Researcher: The target is a bacterial protein containing a CdiA C-terminal tRNA nuclease domain: MRKDMGMIADWWYEDQGSLLELHTGYRNNIKMYLPDFTILTNEGEYEFEETKGWFPPKDYTKIKLALEQYDNPITLIFANLTNCKSNRPQYNRAMRLKPHLETKGGRLILDAGKSIFKPIQFMFEY

The starting nanobody, numbered sequentially rather than by an antibody scheme, is: QVQLVESGGGLVQAGGSLRLSCAASGSISSNATGGWYRQAPGKQRELVAAILTESLIHYADSVKGRFTLSRDNAKNTVYLQMNSLKPEDTAVYYCNVRQGGSYWGQGTQVTVSS

Folding the sequences together gives this model.
Amino acid sequence: MRKDMGMIADWWYEDQGSLLELHTGYRNNIKMYLPDFTILTNEGEYEFEETKGWFPPKDYTKIKLALEQYDNPITLIFANLTNCKSNRPQYNRAMRLKPHLETKGGRLILDAGKSIFKPIQFMFEY
Amino acid sequence: QVQLVESGGGLVQAGGSLRLSCAASGSISSNATGGWYRQAPGKQRELVAAILTESLIHYADSVKGRFTLSRDNAKNTVYLQMNSLKPEDTAVYYCNVRQGGSYWGQGTQVTVSS
């Protein structure tokens, strides 16, 4: 749970109004991205949270485009993504995205159960 | 740098309407978050409405159904249409744009008489 519950004005799960258009730069093609959670802070900032159990290259590209085209924080959340042999490609991909998330004010959470920062998706676990 | 200038405030009778405008000087991304805030005397500033895209718009519960937020990216302008105004809506209204940082206008007074 976030330390100050009064910092969030509202939040939504899979809000269709939060369907973001992402321009691919190729023949005016547009990809659509629906974040798992949309948060509106009391300061009027829209923030997004994205949960993943699987992180293939196509999802990396989608979130990278979103970070390039929107100034909103995106927090990418895994329950437990470790740097073991079976996870290595996904782990490396997530770590490559980390500085881009942080530049926009978001976070990478590799082990949501042990994080001091409590994303909105895990408020209901406490 | 972006400067924001609000206009459209004034005195209006309860039940009346006003349209606030927020014109930006300088370049604003079509993906920047726009918003309106208000502050009544002796109260903290509160969010009235925020817009990121034409489909992602949030209103404070106290204004839902009465206020409409929109933007015109070609004119670098954000609008707040205020209908069915109540004395409780009396406040200074501030425009906000979030684009790499937070930019604020100087405010426009709205006074709703009963």
């Amino acid at each position: 749970m976030r330390k100050d519950m009064g910092m969030i004005a509202d939040w939504w799960y899979e809000d269709q109004g939060s369907l973001l258009e992402l321009h691919t730069g190729y023949r005016n093609n547009i990809k659509m991205y629906l974040p798992d959670f949309t948060i509106l802070t009391n300061e009027g900032e829209y923030e997004f949270e994205e949960t993943k159990g699987w992180f293939p290259p196509k999802d990396y590209t989608k979130i990278k485009l979103a970070l390039e085209q929107y100034d909103n924080p995106i927090t990418l959340i895994f329950a437990n993504l470790t740097n073991c042999k079976s996870n290595r490609p996904q782990y490396n991909r997530a770590m490559r995205l980390k500085p881009h998330l942080e530049t926009k004010g978001g976070r990478l959470i590799l082990d949501a159960g042990k994080s001091i920062f409590k994303p909105i998706q895990f408020m209901f676990e406490y | 740098q972006v400067q924001l200038v609000e206009s459209g405030g004034g005195l209006v009778q309860a039940g009346g309407s006003l349209r606030l405008s927020c014109a930006a000087s300088g370049s604003i991304s079509s993906n920047a978050t726009g918003g309106w805030y208000r502050q009544a005397p002796g109260k903290q500033r509160e969010l009235v409405a925020a817009i990121l895209t034409e489909s992602l718009i949030h209103y404070a519960d106290s204004v839902k159904g009465r206020f409409t937020l929109s933007r015109d990216n070609a004119k670098n302008t954000v609008y707040l249409q205020m209908n069915s105004l109540k004395p409780e809506d009396t406040a200074v209204y501030y425009c906000n744009v979030r684009q790499g940082g937070s930019y604020w206008g100087q405010g426009t007074q709205v006074t709703v008489s009963s």

How does it sit?

Modeller: All structures and outcomes here are computed, not measured, and may be mistaken. The binder's Thr33 in CDR1 and Ala50, Leu52, Leu56 and His58 in CDR2 gather around Tyr46, on a target strand. Framework residues Tyr37 and Leu47 meet the target's Gly44, while Arg98 in CDR3 forms a salt bridge with target Glu45.

Researcher: That is our template, the best design so far. Does asparagine 31 to alanine, with histidine 58 to tyrosine, hurt or help?

Modeller: The pair hurts predicted binding. Position 31 loses its hydrogen bond to the target's Gln69 backbone, and position 58 trades target Trp12 and Tyr46 for Ala9 and Asp10. This round cannot separate their effects.

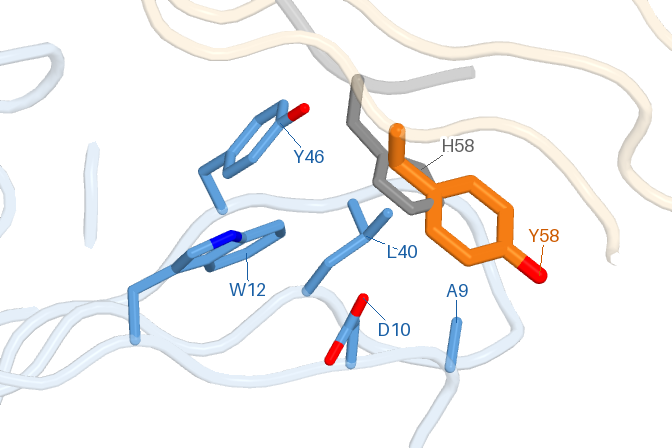
Histidine 58 to tyrosine, old side chain gray and new orange, with target Ala9, Asp10, Trp12, Leu40 and Tyr46 in blue. The close-ups each come from a single predicted structure, whose polar contacts are dashed; the description keeps to bonds found in a majority of the models.

Researcher: Does threonine 33 to asparagine retain, exceed or fall short of the template's binding?

Modeller: It is predicted to exceed it, and becomes the template. Threonine simply rests against target Tyr46, whereas asparagine hydrogen-bonds to the target's Asn72 and the backbone of Gly44 and Tyr46. Its amide, both donor and acceptor, probably suits that exposed backbone.

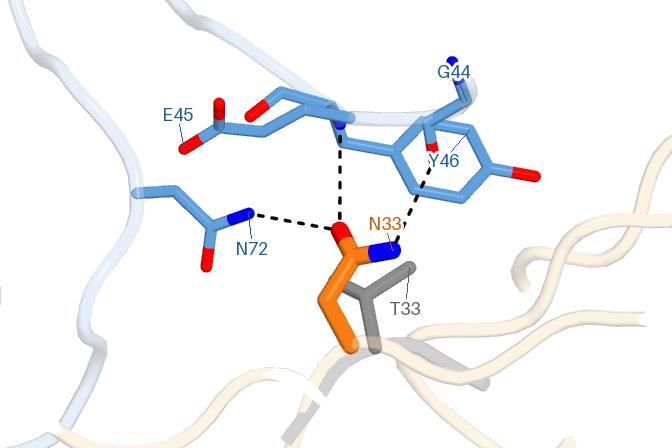
Threonine 33 to asparagine, beside target Gly44, Tyr46 and Asn72.

Researcher: Consider glycine 100 to arginine. Does it raise, lower or preserve binding?

Modeller: It preserves modelled binding, and is not adopted. Either CDR3 residue bonds to target Asp71 through its own backbone, so the side chain apparently adds little.

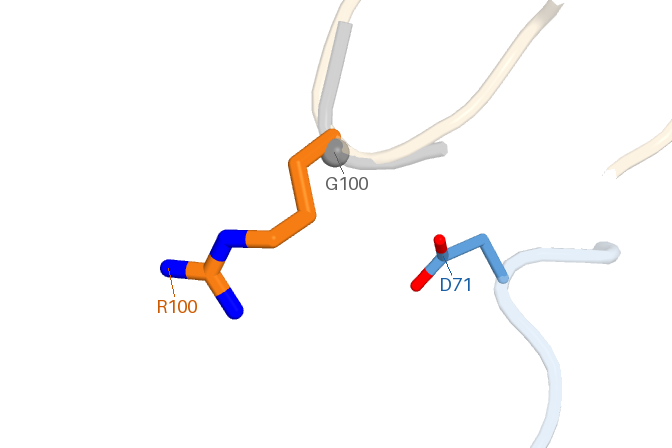
Glycine 100 to arginine, beside target Asp71.

Researcher: Is asparagine 33 to leucine an improvement or a regression?

Modeller: A large predicted regression, with no reliable placement on the target. Leucine cannot make the amide's hydrogen bonds and may be too bulky here.

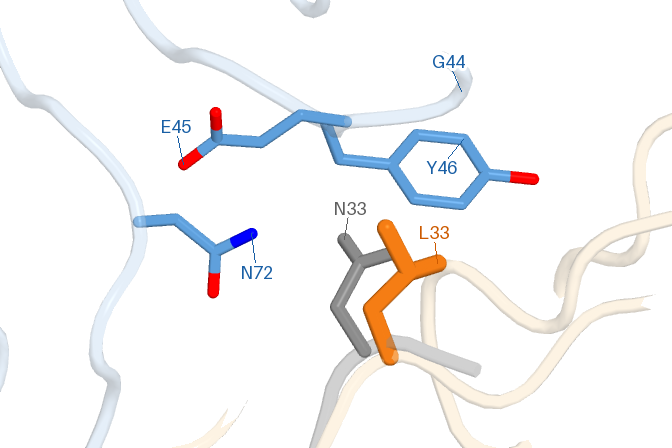
Asparagine 33 to leucine, overlaid on the template's pose near target Gly44, Tyr46 and Asn72.

Researcher: Would asparagine 31 to aspartate be worth keeping?

Modeller: No, computed binding declines sharply, and the pose becomes uncertain. Asparagine touches the target's Gln69 backbone and Tyr70; a negative charge may be unwelcome so near target Asp71.

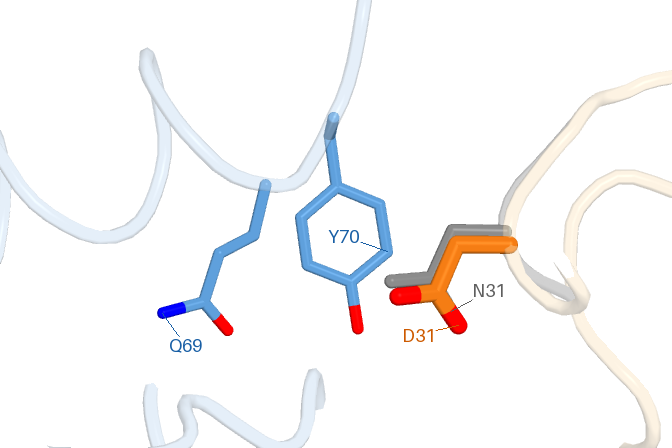
Asparagine 31 to aspartate, overlaid on the template's pose near target Gln69 and Tyr70.

Researcher: In which direction does isoleucine 57 to tryptophan push binding?

Modeller: Steeply downward in the prediction, with no dependable pose. This CDR2 isoleucine only grazes target Tyr46, so its contacts do not explain the drop.

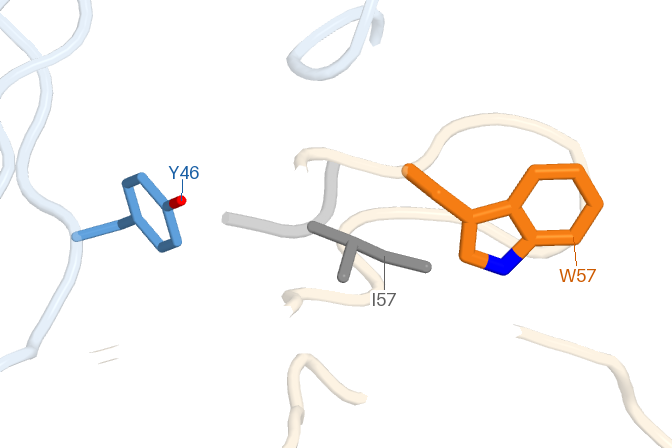
Isoleucine 57 to tryptophan, beside target Tyr46.

Researcher: Does alanine 50 to aspartate hurt or help?

Modeller: It badly hurts predicted binding, and no convincing complex emerges. Alanine lies against target Tyr46 and bonds to it through the binder's backbone, so aspartate probably buries a charge in a tight space.

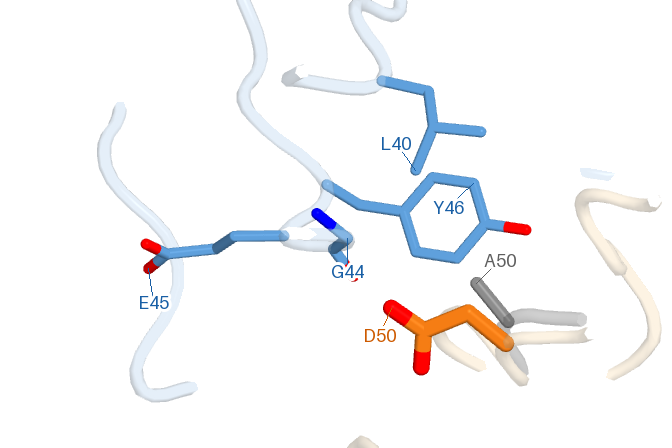
Alanine 50 to aspartate, overlaid on the template's pose near target Leu40 and Tyr46.

Researcher: Does asparagine 33 to lysine match, exceed or fall short of the template?

Modeller: It falls far short in modelled binding, without a settled pose. Despite the target's nearby Glu45, lysine seems too long for the site where asparagine reaches the backbone.

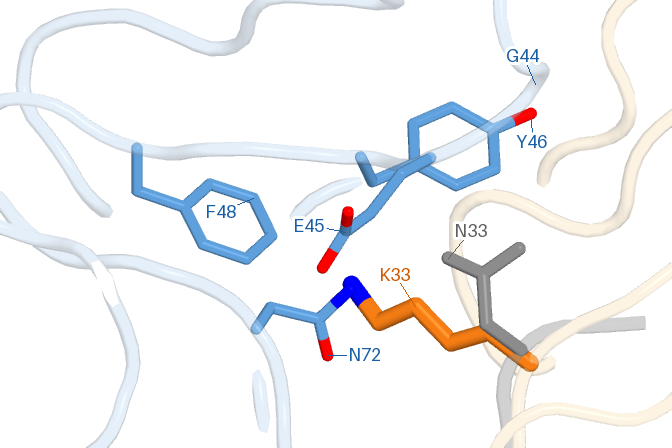
Asparagine 33 to lysine, overlaid on the template's pose near target Glu45, Tyr46 and Asn72.

Researcher: Take asparagine 33 to valine with threonine 53 to arginine. Is binding raised, lowered or preserved?

Modeller: Preserved, by prediction, so the template stays. Valine gives up asparagine's hydrogen bonds and leans on target Tyr46. Arg53 bonds to the target's backbone at Gly17 and Leu19, a loop threonine hardly reaches. A gain may offset a loss, but neither mutation is isolated.

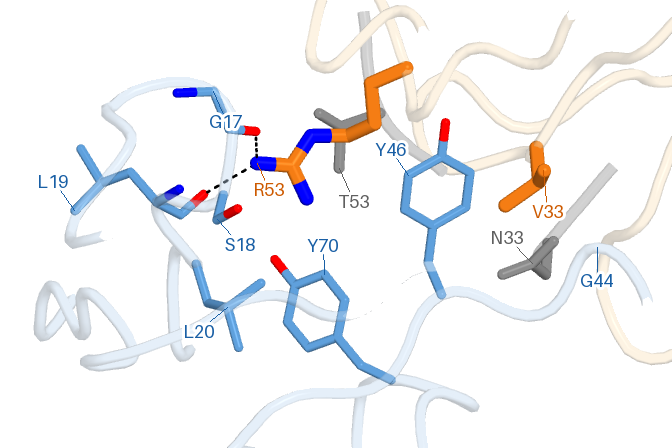
Asparagine 33 to valine and threonine 53 to arginine, with target Gly17, Leu19 and Tyr46.

Researcher: Is asparagine 33 to isoleucine, with alanine 50 to valine, an improvement or a regression?

Modeller: A severe computed regression, leaving no trustworthy pose. Both positions adjoin target Tyr46, where branched side chains might crowd, though either mutation could be responsible.

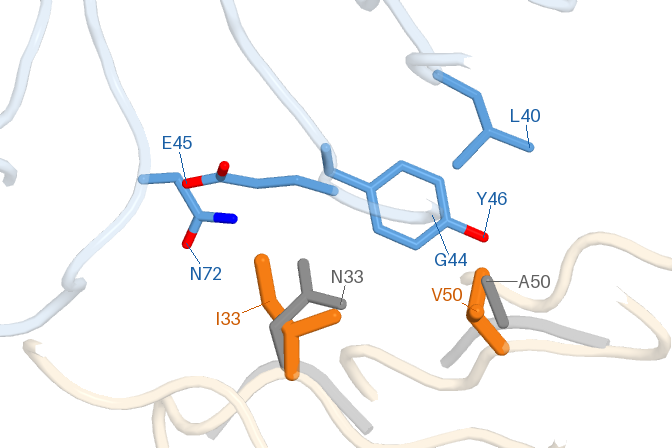
Asparagine 33 to isoleucine and alanine 50 to valine, overlaid on the template's pose near target Leu40, Tyr46 and Asn72.

Researcher: Would arginine 98 to lysine be worth keeping?

Modeller: Yes, predicted binding improves, and lysine joins Asn33 in the template. In the outgoing template, arginine only brushes the target. Lysine bonds to the target's Glu43 backbone and lies along Glu45, while the binder's Leu47 and Ala50 gain contact with target Leu40. The slimmer cation may fit this acidic patch better.

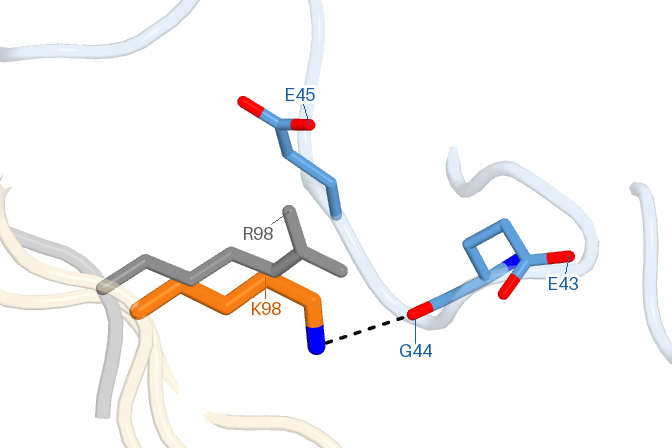
Arginine 98 to lysine, beside target Glu43, Gly44 and Glu45.

Researcher: Which way does asparagine 31 to phenylalanine push binding?

Modeller: Far downward, as modelled. The ring contacts target Gln69 and Tyr70 without asparagine's hydrogen bond, and the binder's Asn33 and Ser55 each lose a bond to the target's backbone. Its bulk may disturb the wider fit.

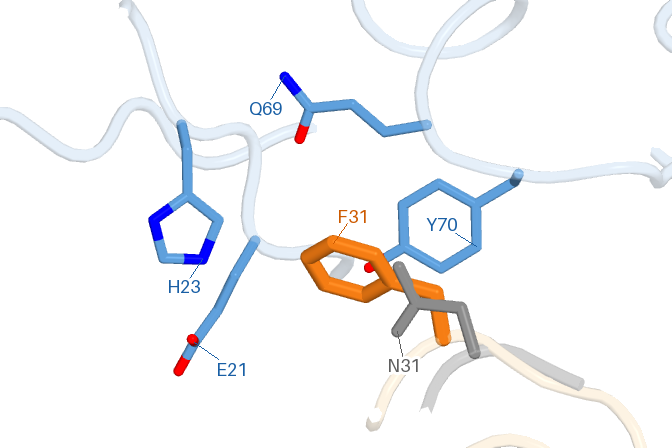
Asparagine 31 to phenylalanine, beside target Gln69 and Tyr70.

Researcher: Does asparagine 33 to aspartate, with leucine 56 to phenylalanine, hurt or help?

Modeller: Together they greatly hurt expected binding, and placement is unresolved. Aspartate could repel target Glu45, or phenylalanine could overfill leucine's place against target Tyr46 and Phe48; the round cannot say which.

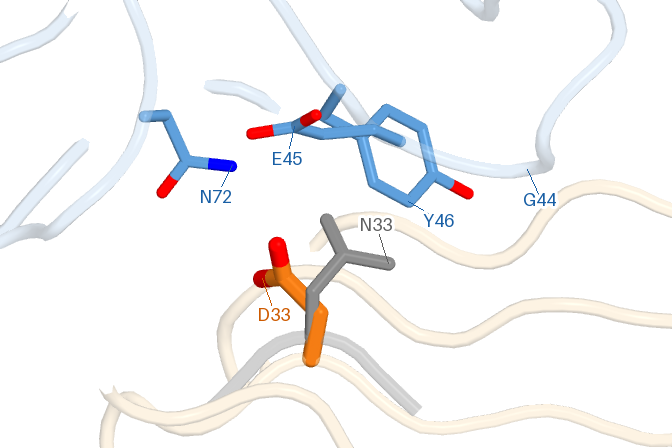
Asparagine 33 to aspartate, overlaid on the template's pose near target Glu45, Tyr46 and Asn72.

Researcher: Does glutamate 54 to alanine retain, exceed or fall short of the template's binding?

Modeller: It retains it in the prediction, and the template is unchanged. Neither residue at this CDR2 position keeps a consistent contact with the target.

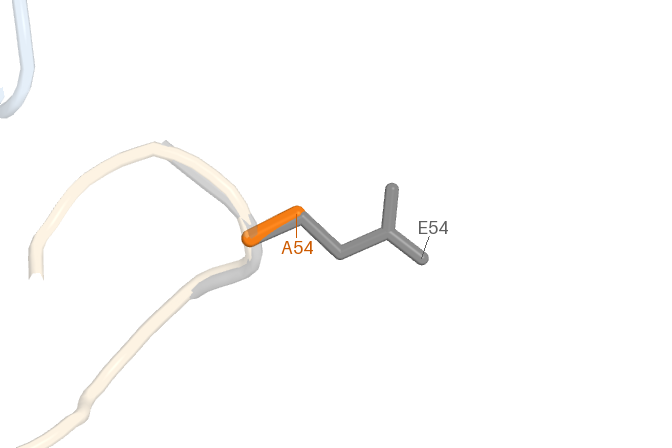
Glutamate 54 to alanine, with no target residue close enough to draw.

Researcher: Consider alanine 50 to methionine. Does it raise, lower or preserve binding?

Modeller: It lowers computed binding drastically, with no credible pose. Alanine now fits against target Leu40 and Tyr46. Since methionine and aspartate both fare badly, limited room is the likely problem.

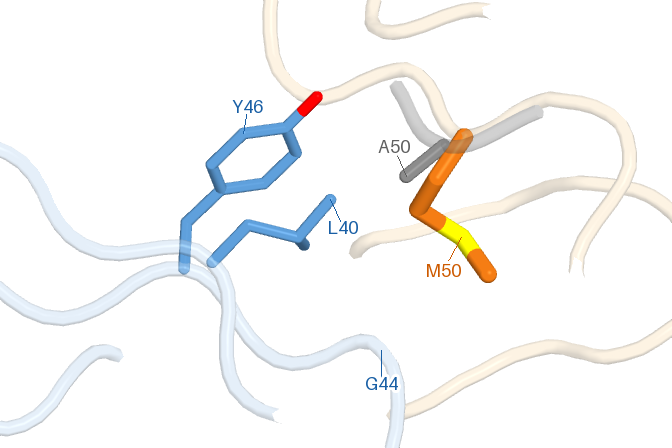
Alanine 50 to methionine, beside target Leu40, Gly44 and Tyr46.

Researcher: Is leucine 56 to isoleucine an improvement or a regression?

Modeller: A large predicted regression. Isoleucine still touches target Gly17, Ser18 and Tyr46 but misses Phe48, and the binder's Ser55 loses its bond to target Gly17. Branching nearer the backbone seems to spoil the fit.

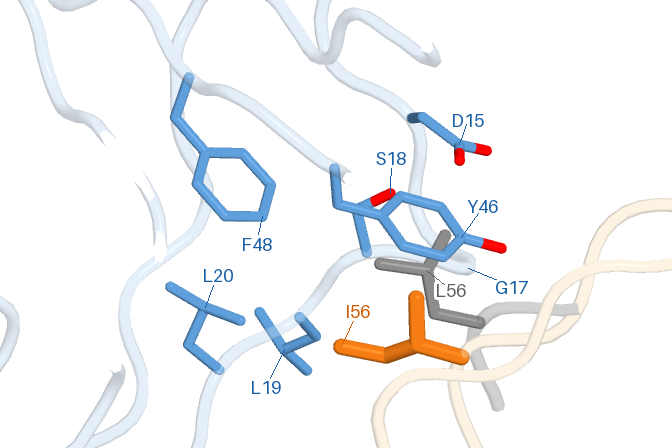
Leucine 56 to isoleucine, beside target Gly17, Ser18, Tyr46 and Phe48.

Researcher: Would histidine 58 to tyrosine be worth keeping on its own?

Modeller: Not especially; modelled binding barely changes, so histidine stays. Tyrosine gives up hydrogen bonds to target Tyr46 but gains contact with target Ala9, Asp10 and Leu40, perhaps an even trade. That casts suspicion on Ala31 in the first round, although the template differs.

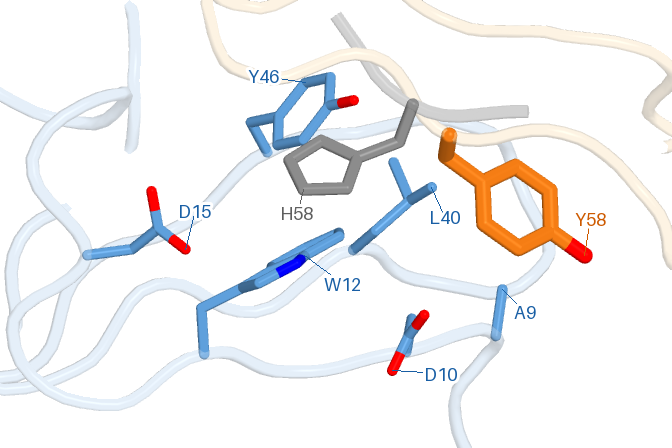
Histidine 58 to tyrosine, beside target Ala9, Asp10, Trp12, Leu40 and Tyr46.

Researcher: In which direction does serine 55 to aspartate push binding?

Modeller: Predicted binding stays about level, and serine remains. Aspartate loses serine's bond to the target's Gly17 backbone, but its CDR2 neighbor Thr53 picks one up, possibly compensating.

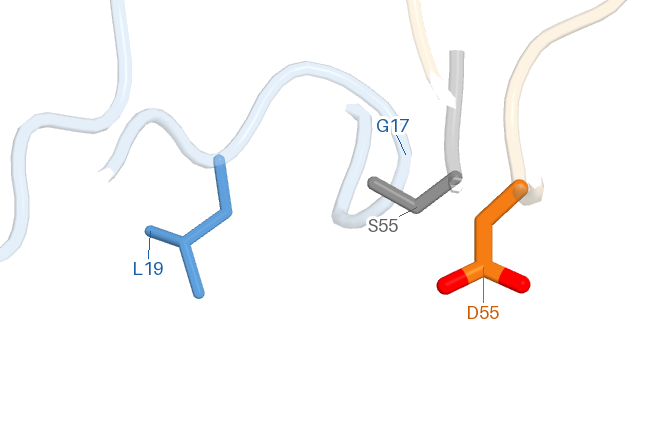
Serine 55 to aspartate, beside target Gly17 and Leu19.

Researcher: Does alanine 32 to arginine, with glutamate 54 to alanine, hurt or help?

Modeller: The pair helps predicted binding, and both enter the template. Where Ala32 in CDR1 has no lasting contact, arginine forms a salt bridge with target Asp71 and bonds to the target's Gln69 backbone. The binder's Asn31 loses its own bond there, and Asn33 its bond to target Gly44. Ala54 stays clear of the target and is neutral alone, so arginine probably supplies the gain.

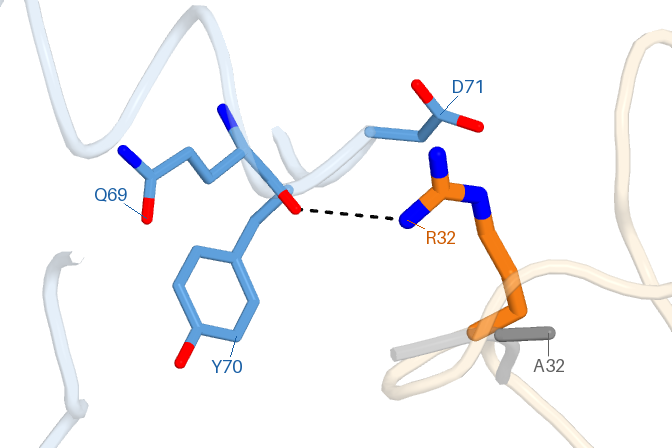
Alanine 32 to arginine, beside target Gln69, Tyr70 and Asp71.

Researcher: Which design is best overall?

Modeller: The one carrying Arg32, Asn33, Ala54 and Lys98, with a confidently modelled interface and far better predicted binding than the start: QVQLVESGGGLVQAGGSLRLSCAASGSISSNRNGGWYRQAPGKQRELVAAILTASLIHYADSVKGRFTLSRDNAKNTVYLQMNSLKPEDTAVYYCNVKQGGSYWGQGTQVTVSS

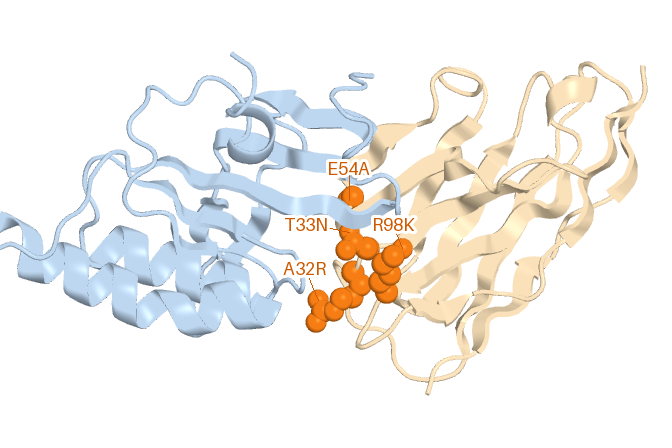
The final complex, target pale blue and binder pale orange, with side chains that differ from the start as orange spheres.

Researcher: So what does this target want from a binder?

Modeller: The predictions favor a close fit around the target's Tyr46: a small alanine at binder position 50, leucines at 52 and 56 reaching target Phe48, and histidine or tyrosine at 58 against target Trp12. Around that core, they favor a compact amide at 33 to bond with the target's backbone, lysine at 98 beside target Glu43 and Glu45, and arginine at 32 for target Asp71.

Binder positions 54, 55 and 100 tolerate the mutations tried. The predictions argue against enlarging Ala50, and against leucine or lysine at 33, aspartate or phenylalanine at 31, tryptophan at 57, and even the seemingly conservative isoleucine at 56.